The target was a DUF6881 domain-containing protein from the Rhizobium/Agrobacterium group: MRYVRVIWKINKPQHPVEILTEIDESNMETRKVHIFPDAHRERADAQKHEADTELSYEPFPSIDQINEDPQFVASNMSKDEFEREWNAS

The starting binder was a nanobody, numbered sequentially along its chain: EVQLVESGGGLVQAGGSLRLFCAASGFTFSDYDMAWLRQAPGKRREWVAYIYNDGDTNYADSVRDRFTISRDNAKNTVSLQMNSLKPEDTAIYFCAATRALPYAIRYGIRGLDHWGQGTQVTVSS

Folding the sequences together gives this model.
């Protein structure tokens, strides 16, 4: 498992400002957290999702590929950081 | 059927300006985000600018403060104003589109659903 933080360089109520993703060895998303400008969170995993937040079925690209897009800034994050955000209220 | 048609390309001297246009049809334009990408000879296609369906924008660092993306939802057009052009800006420029606020967020060029055929911009020294 690897964990990626993506900052979405946008500030709109309907868009997450951070996207945290858990990714398996096949580069498939397994858990996701959307963090919105008002700090509420929406989560998704294979069994369920909150609101409109869903897992992608496409392979997750490299951090370098994400960072080519001017909308985003991507970095690695630790499992512990991801778990804190997954469990936050 | 979805169509994106770029125009306004051409030959321009370094330091000059050029304005590209993209005419869109076959979808509800105001529901889509739009982008300009470019591909120089021997290089990978790269992002230039992104414009959200509400008019907010993001720019690649290499074009920040020189290029301006804009859209006209009444005319179904997106444009790219290119100022202070450099030889390094020489490329085929592509208009692209994706639906705003997808349920599943996709990254990279594969996240763009529709593409034009491109227009050539050549900047001479």
């Amino acid at each position: 498992m690897r964990y990626v933080r993506v900052i979405w360089k946008i500030n709109k109520p309907q868009h997450p400002v951070e996207i945290l993703t858990e990714i398996d060895e096949s580069n498939m998303e397994t858990r996701k957290v959307h963090i919105f400008p008002d700090a509420h969170r929406e989560r998704a995993d294979a069994q369920k999702h909150e609101a409109d937040t869903e897992l992608s079925y496409e392979p997750f690209p490299s951090i370098d590929q994400i960072n080519e897009d001017p909308q985003f800034v991507a970095s690695n994050m630790s499992k512990d950081e991801f778990e804190r955000e997954w469990n936050a209220s | 059927e979805v169509q994106l048609v770029e125009s306004g390309g051409g030959l321009v001297q370094a330091g000059g300006s050029l304005r590209l246009f993209c005419a869109a049809s076959g979808f509800t334009f105001s529901d889509y985000d739009m982008a300009w990408l470019r591909q120089a000879p021997g290089k990978r296609r790269e992002w230039v600018a992104y414009i959200y369906n509400d008019g907010d924008t993001n720019y690649a660092d290499s074009v920040r403060d020189r290029f301006t993306i804009s859209r006209d939802n009444a005319k179904n057009t997106v444009s790219l104003q290119m100022n202070s052009l450099k030889p390094e800006d020489t490329a085929i420029y592509f208009c692209a589109a994706t639906r705003a606020l997808p349920y599943a967020i996709r990254y990279g060029i594969r996240g763009l659903d529709h593409w034009g055929q491109g227009t050539q911009v050549t900047v001479s020294s």

The site offered a hydrophobic patch (Val6, Trp8, Ile19, Phe60, Pro61, Ile66, Phe72) and an acidic loop (Asp52, Glu54, Glu58), both met by the binder's CDR3 loop. CDR2 lay against target Lys9, Ile10, Lys12, Pro70 and Gln71. All structures and outcomes described here were computed, with nothing measured in an assay.

## Variant 1: Y50H+N58R+Y59F+L101D

Binder Tyr50 touched target Gln71, and Asn58 hydrogen-bonded to the target's Lys9 backbone. Binder Tyr59 grazed target Pro70, while Leu101 rested on target Gln14 and His15. With these substitutions in place, the binder was predicted to fall far short of the starting design. No reliable binding geometry emerged, and no single substitution could be blamed.

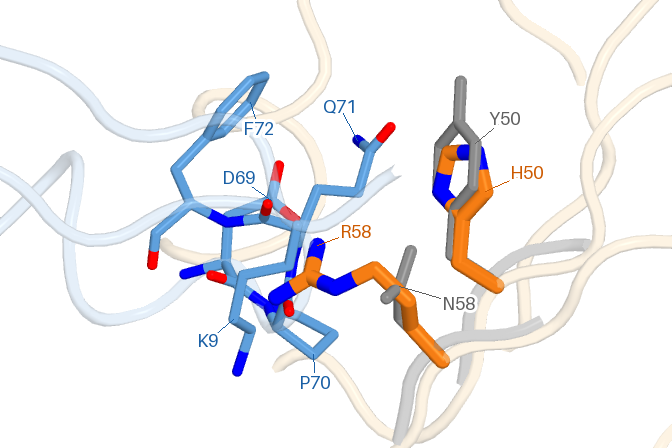
N58R and Y50H on the earlier pose near target Lys9, Pro70 and Gln71, with old side chains gray, new ones orange and target residues blue. The close-ups each come from a single predicted structure, whose polar contacts are dashed; the text follows the consensus of the predictions, so the two can differ.

## Variant 2: P102Y

Binder Pro102 had no lasting contact with the target. The takeaway for P102Y was that predicted binding deteriorated sharply. The complex became uncertain, perhaps because this version of CDR3 could not accommodate a bulky ring in place of a rigid proline.

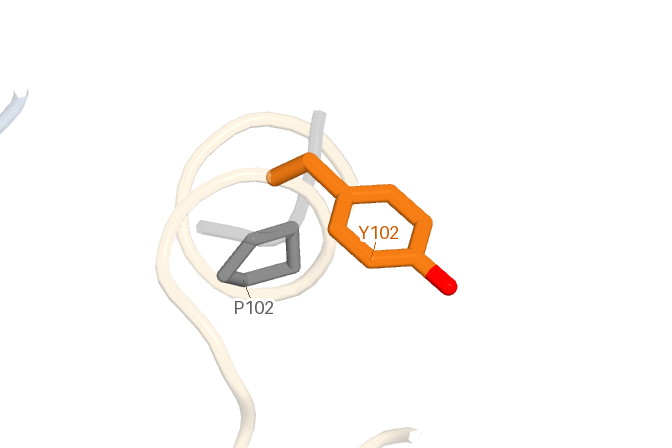
P102Y, with no target residue near enough to draw.

## Variant 3: Y52Q+Y59M+Y103H+Y107I

Binder Tyr52 hydrogen-bonded to target Trp8 and Gln71, Tyr59 brushed target Pro70, Tyr103 met target Asp52 and Glu54, and Tyr107 occupied the hydrophobic patch. In this variant, modelled recognition was far poorer than in the starting design. The binder could not be placed confidently, possibly because so much aromatic surface went at once.

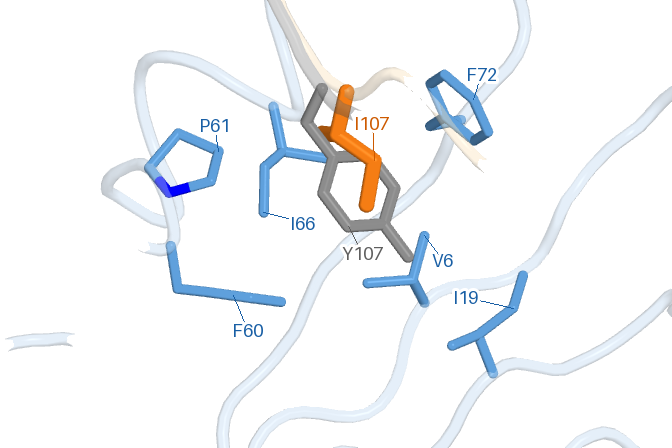
Y107I among target Val6, Ile19, Phe60, Pro61, Ile66 and Phe72.

## Variant 4: Y107L

Binder Tyr107 nestled against target Val6, Phe60, Pro61, Ile66 and Phe72. With Y107L in place, the binder was predicted to underperform the starting design badly. It docked differently, with Leu107 against target Trp8, Ile19 and Phe72. Leucine probably could not fill the patch as a broad, flat ring did.

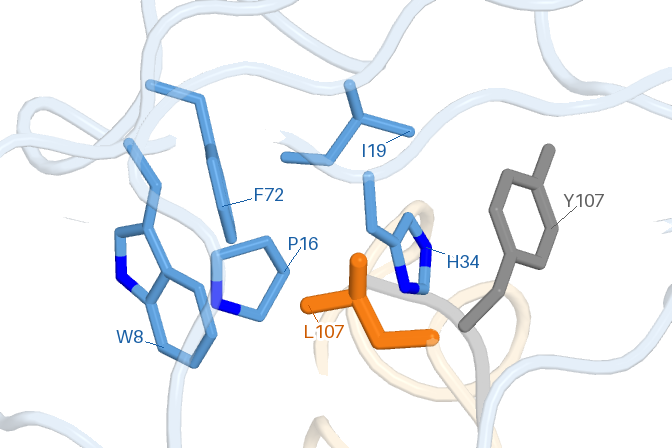
Y107L, with the old binder laid onto the new pose, near target Trp8, Ile19 and Phe72.

## Variant 5: Y103R

Binder Tyr103 leaned on target Asp52 and Glu54. The takeaway for Y103R was a steep decline in predicted binding. Arginine generally suits acidic neighbors, but no dependable complex formed, leaving no contacts to explain the result.

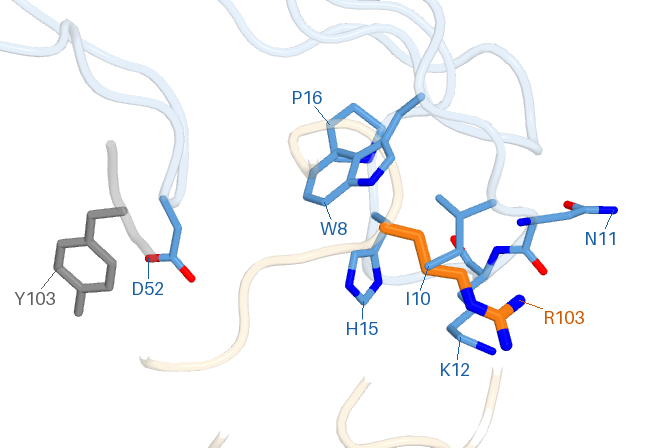
Y103R overlaid on the earlier pose, with target Trp8, Lys12, His15 and Asp52.

## Variant 6: N58S+R106L

Binder Asn58 contacted target Lys9, Pro70 and Gln71, and Arg106 formed a salt bridge with target Glu58. In this variant, computed recognition was much poorer than in the starting design. Its placement was unresolved, and either the smaller serine or the lost charge might have contributed.

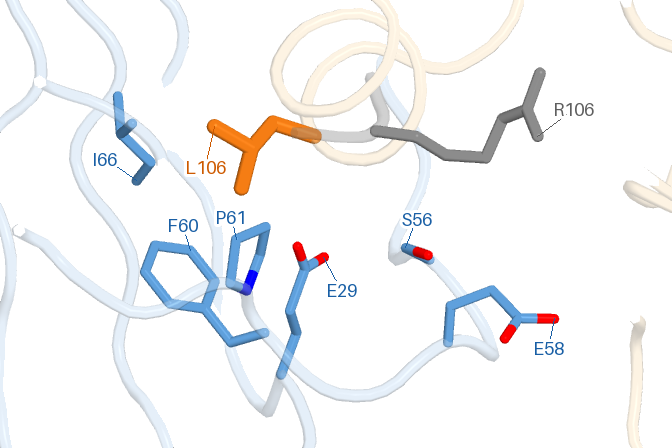
R106L near target Glu29, Ser56, Glu58 and Phe60.

## Variant 7: L101N+Y103W+R106N+Y107S

Binder Leu101 touched target Gln14 and His15, Tyr103 and Arg106 lined the acidic loop, and Tyr107 covered the hydrophobic patch. With all four replaced, the binder was predicted to trail far behind the starting design, still the current lead. No convincing arrangement appeared. Losing the ring at 107 was one plausible cause.

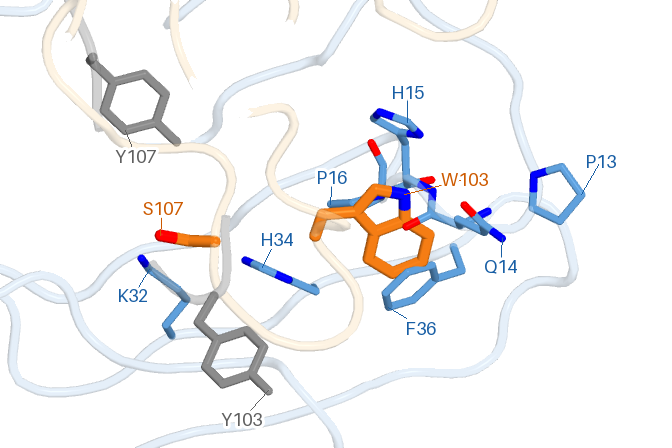
Y107S and Y103W overlaid on the earlier pose, near target Gln14, His15, His34 and Phe36.

## Variant 8: N58F+Y107F

Binder Asn58 bonded to the target's Lys9 backbone beside Pro70 and Gln71, while binder Tyr107 sat in the hydrophobic patch. The takeaway for N58F+Y107F was that predicted binding improved, making it the current lead.

Phe58 lay against target Lys9, Ile10, Pro70 and Gln71, and Phe107 added target Ile19 to the tyrosine's partners. Elsewhere, the binder's Ile105 backbone gained a hydrogen bond to target Lys32, and binder Arg106 lost its salt bridge. A better nonpolar fit was the likely reason, though neither substitution was tested alone.

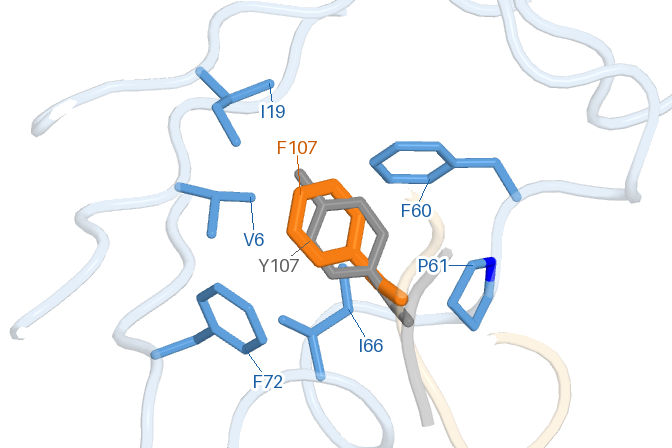
Y107F among target Val6, Ile19, Phe60, Pro61, Ile66 and Phe72.

## Variant 9: P102Y

Binder Pro102 still lacked a stable target partner. In the P102Y variant, predicted recognition was far poorer than in the current lead. The geometry was again uncertain, suggesting that the surrounding loop still could not seat a tyrosine.

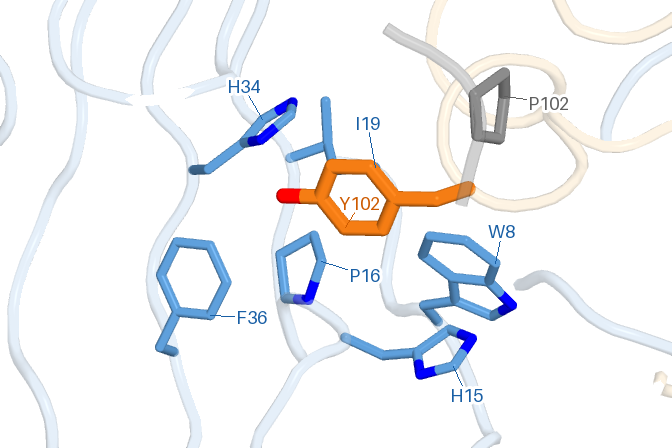
P102Y overlaid on the earlier pose, near target Trp8, Pro16, His34 and Phe36.

## Variant 10: Y103R

Binder Tyr103 now rested on target Glu54. With Y103R in place, the binder was predicted to outperform the current lead, and replaced it. Arg103 formed salt bridges with target Asp52 and Glu54, plus a backbone hydrogen bond with Glu54. Since the same substitution had fared badly in variant 5, charge pairing apparently paid off only once N58F+Y107F was present.

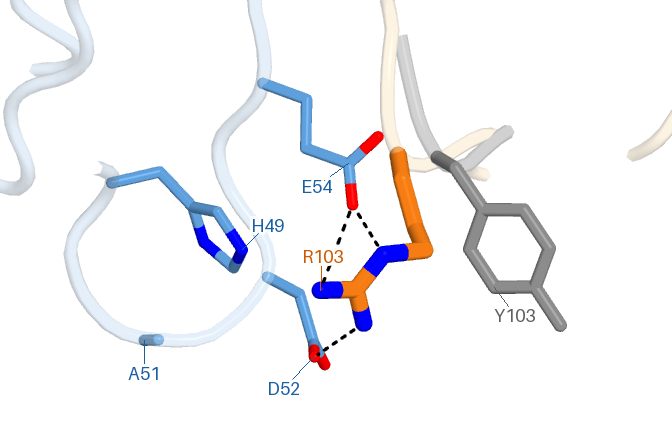
Y103R beside target His49, Ala51, Asp52 and Glu54.

## Variant 11: P102Y+R110E

Neither Pro102 nor Arg110 of the binder consistently touched the target. The takeaway for this pair was that predicted binding deteriorated. The new residues found no steady partners either, while binder Arg103 lost its salt bridge to target Asp52 and binder Asp56 left target Ile10. The harm was probably indirect, through loop shape or charge.

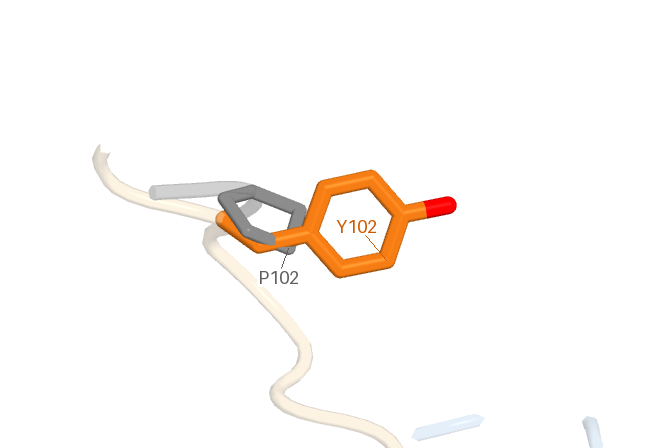
P102Y, with no target residue within drawing range.

## Variant 12: Y59F+L101A

Binder Tyr59 skimmed target Pro70, and Leu101 covered target Gln14 and His15. In this variant, modelled recognition was poorer than in the current lead. Phe59 kept the same glancing contact, but Ala101 hardly reached His15, suggesting that packing had been lost with nothing to compensate.

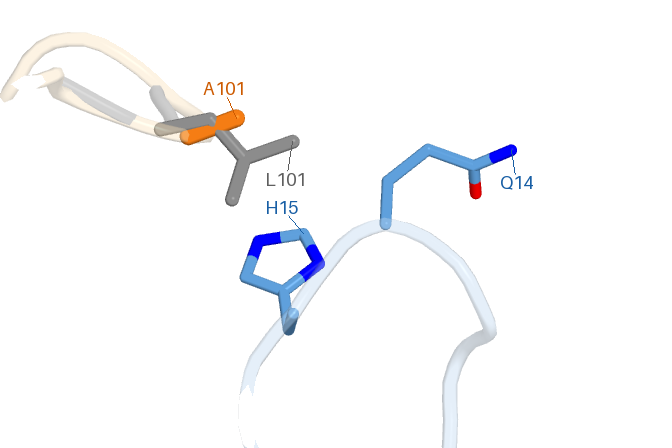
L101A beside target Gln14 and His15.

## Variant 13: Y52N+D54W+L101G+P102Y

Binder Tyr52 hydrogen-bonded to target Trp8 and Gln71, Asp54 paired with target Lys12, Leu101 met target Gln14 and His15, and Pro102 had no regular partner. With these substitutions in place, the binder was predicted to outperform the current lead, and all four were carried forward.

Tyr102 now settled against target Trp8, Pro16, His34, Phe36, Asp52 and Thr53, and hydrogen-bonded to target Glu42. Trp54 covered target Ile10, Lys12 and His15, while binder Asn52 and Gly101 made only faint contact. The smaller residues, particularly the flexible glycine, may have let Tyr102 reach a surface it had previously missed, but no variant isolated that effect.

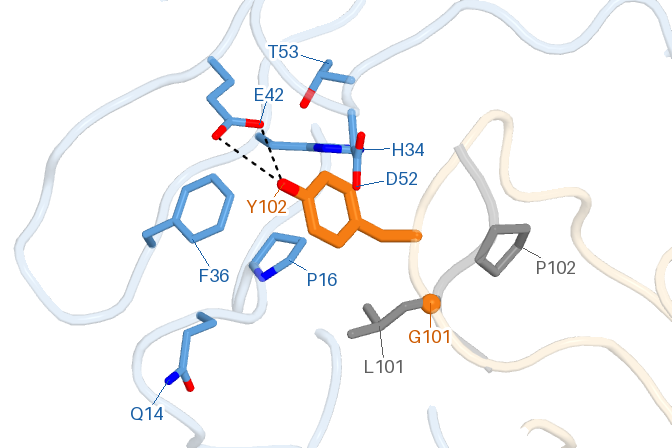
P102Y and L101G, with the old binder laid onto the new pose, near target Pro16, His34, Phe36 and Glu42.

## Variant 14: T98R

Binder Thr98, early in CDR3, made no persistent target contact. The takeaway for T98R was that predicted binding improved, and it became the current lead. Arg98 only brushed target Trp8, and binder Ile105 lost contact with target Ile19 and Phe72, so the contacts did not explain the gain.

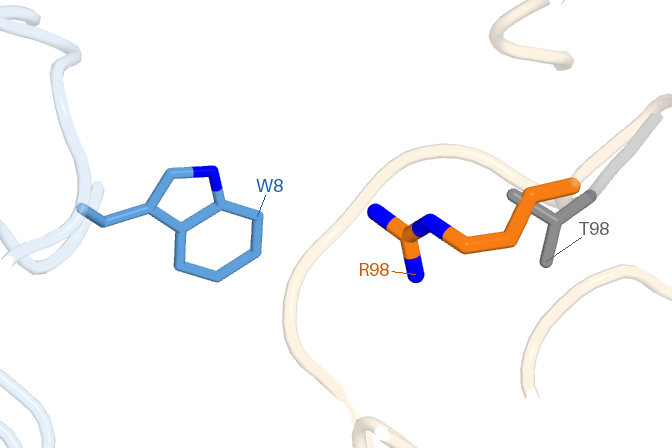
T98R near target Trp8.

## Variant 15: F58Y

Binder Phe58 lay across target Lys9, Pro70 and Gln71. In the F58Y variant, predicted recognition about equalled that of the current lead, so phenylalanine stayed. Tyr58 kept those contacts and added a hydrogen bond to the Lys9 backbone, which perhaps only repaid the cost of stripping water from its hydroxyl.

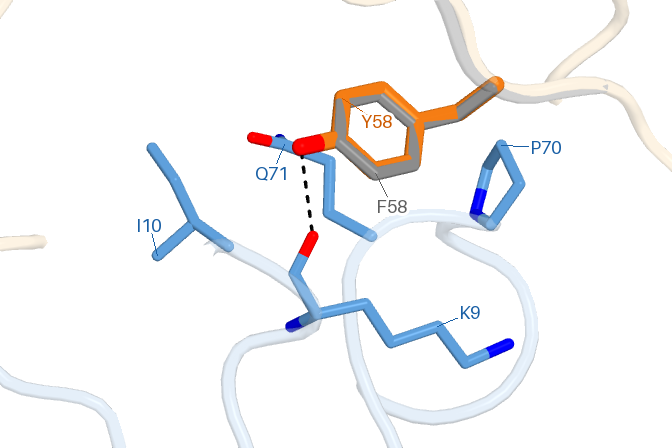
F58Y beside target Lys9, Ile10, Pro70 and Gln71.

## Variant 16: Y102I

Binder Tyr102 sat among target Trp8, Pro16, His34 and Phe36 and bonded to target Glu42. With Y102I in place, the binder was predicted to underperform the current lead by a wide margin. Ile102 kept much of the packing but lost target Thr53 and the Glu42 bond, and binder Trp54 lost target Ile10 and His15. Tyrosine's reach and hydroxyl probably both mattered.

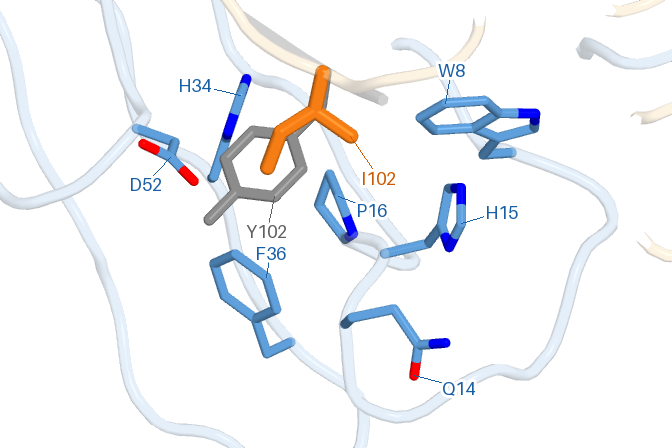
Y102I among target Trp8, Pro16, His34, Phe36 and Asp52.

## The resulting design

The best design was variant 14, carrying Y52N+D54W+N58F+T98R+L101G+P102Y+Y103R+Y107F, and its predicted binding was far better than at the start: EVQLVESGGGLVQAGGSLRLFCAASGFTFSDYDMAWLRQAPGKRREWVAYINNWGDTFYADSVRDRFTISRDNAKNTVSLQMNSLKPEDTAIYFCAARRAGYRAIRFGIRGLDHWGQGTQVTVSS

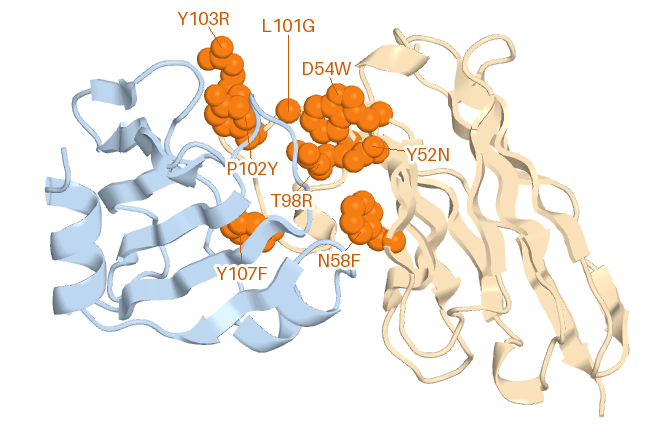
The final complex, with the target pale blue, the binder pale orange and the changed side chains as orange spheres.

## What this target wants from a binder

The predictions favored two aromatic anchors in CDR3: Phe107 in the hydrophobic patch, and Tyr102 against target Trp8, His34 and Phe36, within bonding reach of Glu42. They also favored arginine at binder position 103, facing target Asp52 and Glu54. In CDR2, the preferred design laid Trp54 over target Ile10, Lys12 and His15, and accepted phenylalanine or tyrosine at 58 beside target Pro70. Framework Trp47 remained against target Glu68, Asp69 and Pro70, and binder Arg98 helped for unclear reasons.

The predictions disfavored nonaromatic residues at 107, isoleucine in place of Tyr102, and apparently shortening Leu101 without gaining contacts elsewhere. Context mattered too: Arg103 was favored only after N58F+Y107F, and Tyr102 only alongside Y52N+D54W+L101G, so a substitution rejected in one background was worth revisiting in another.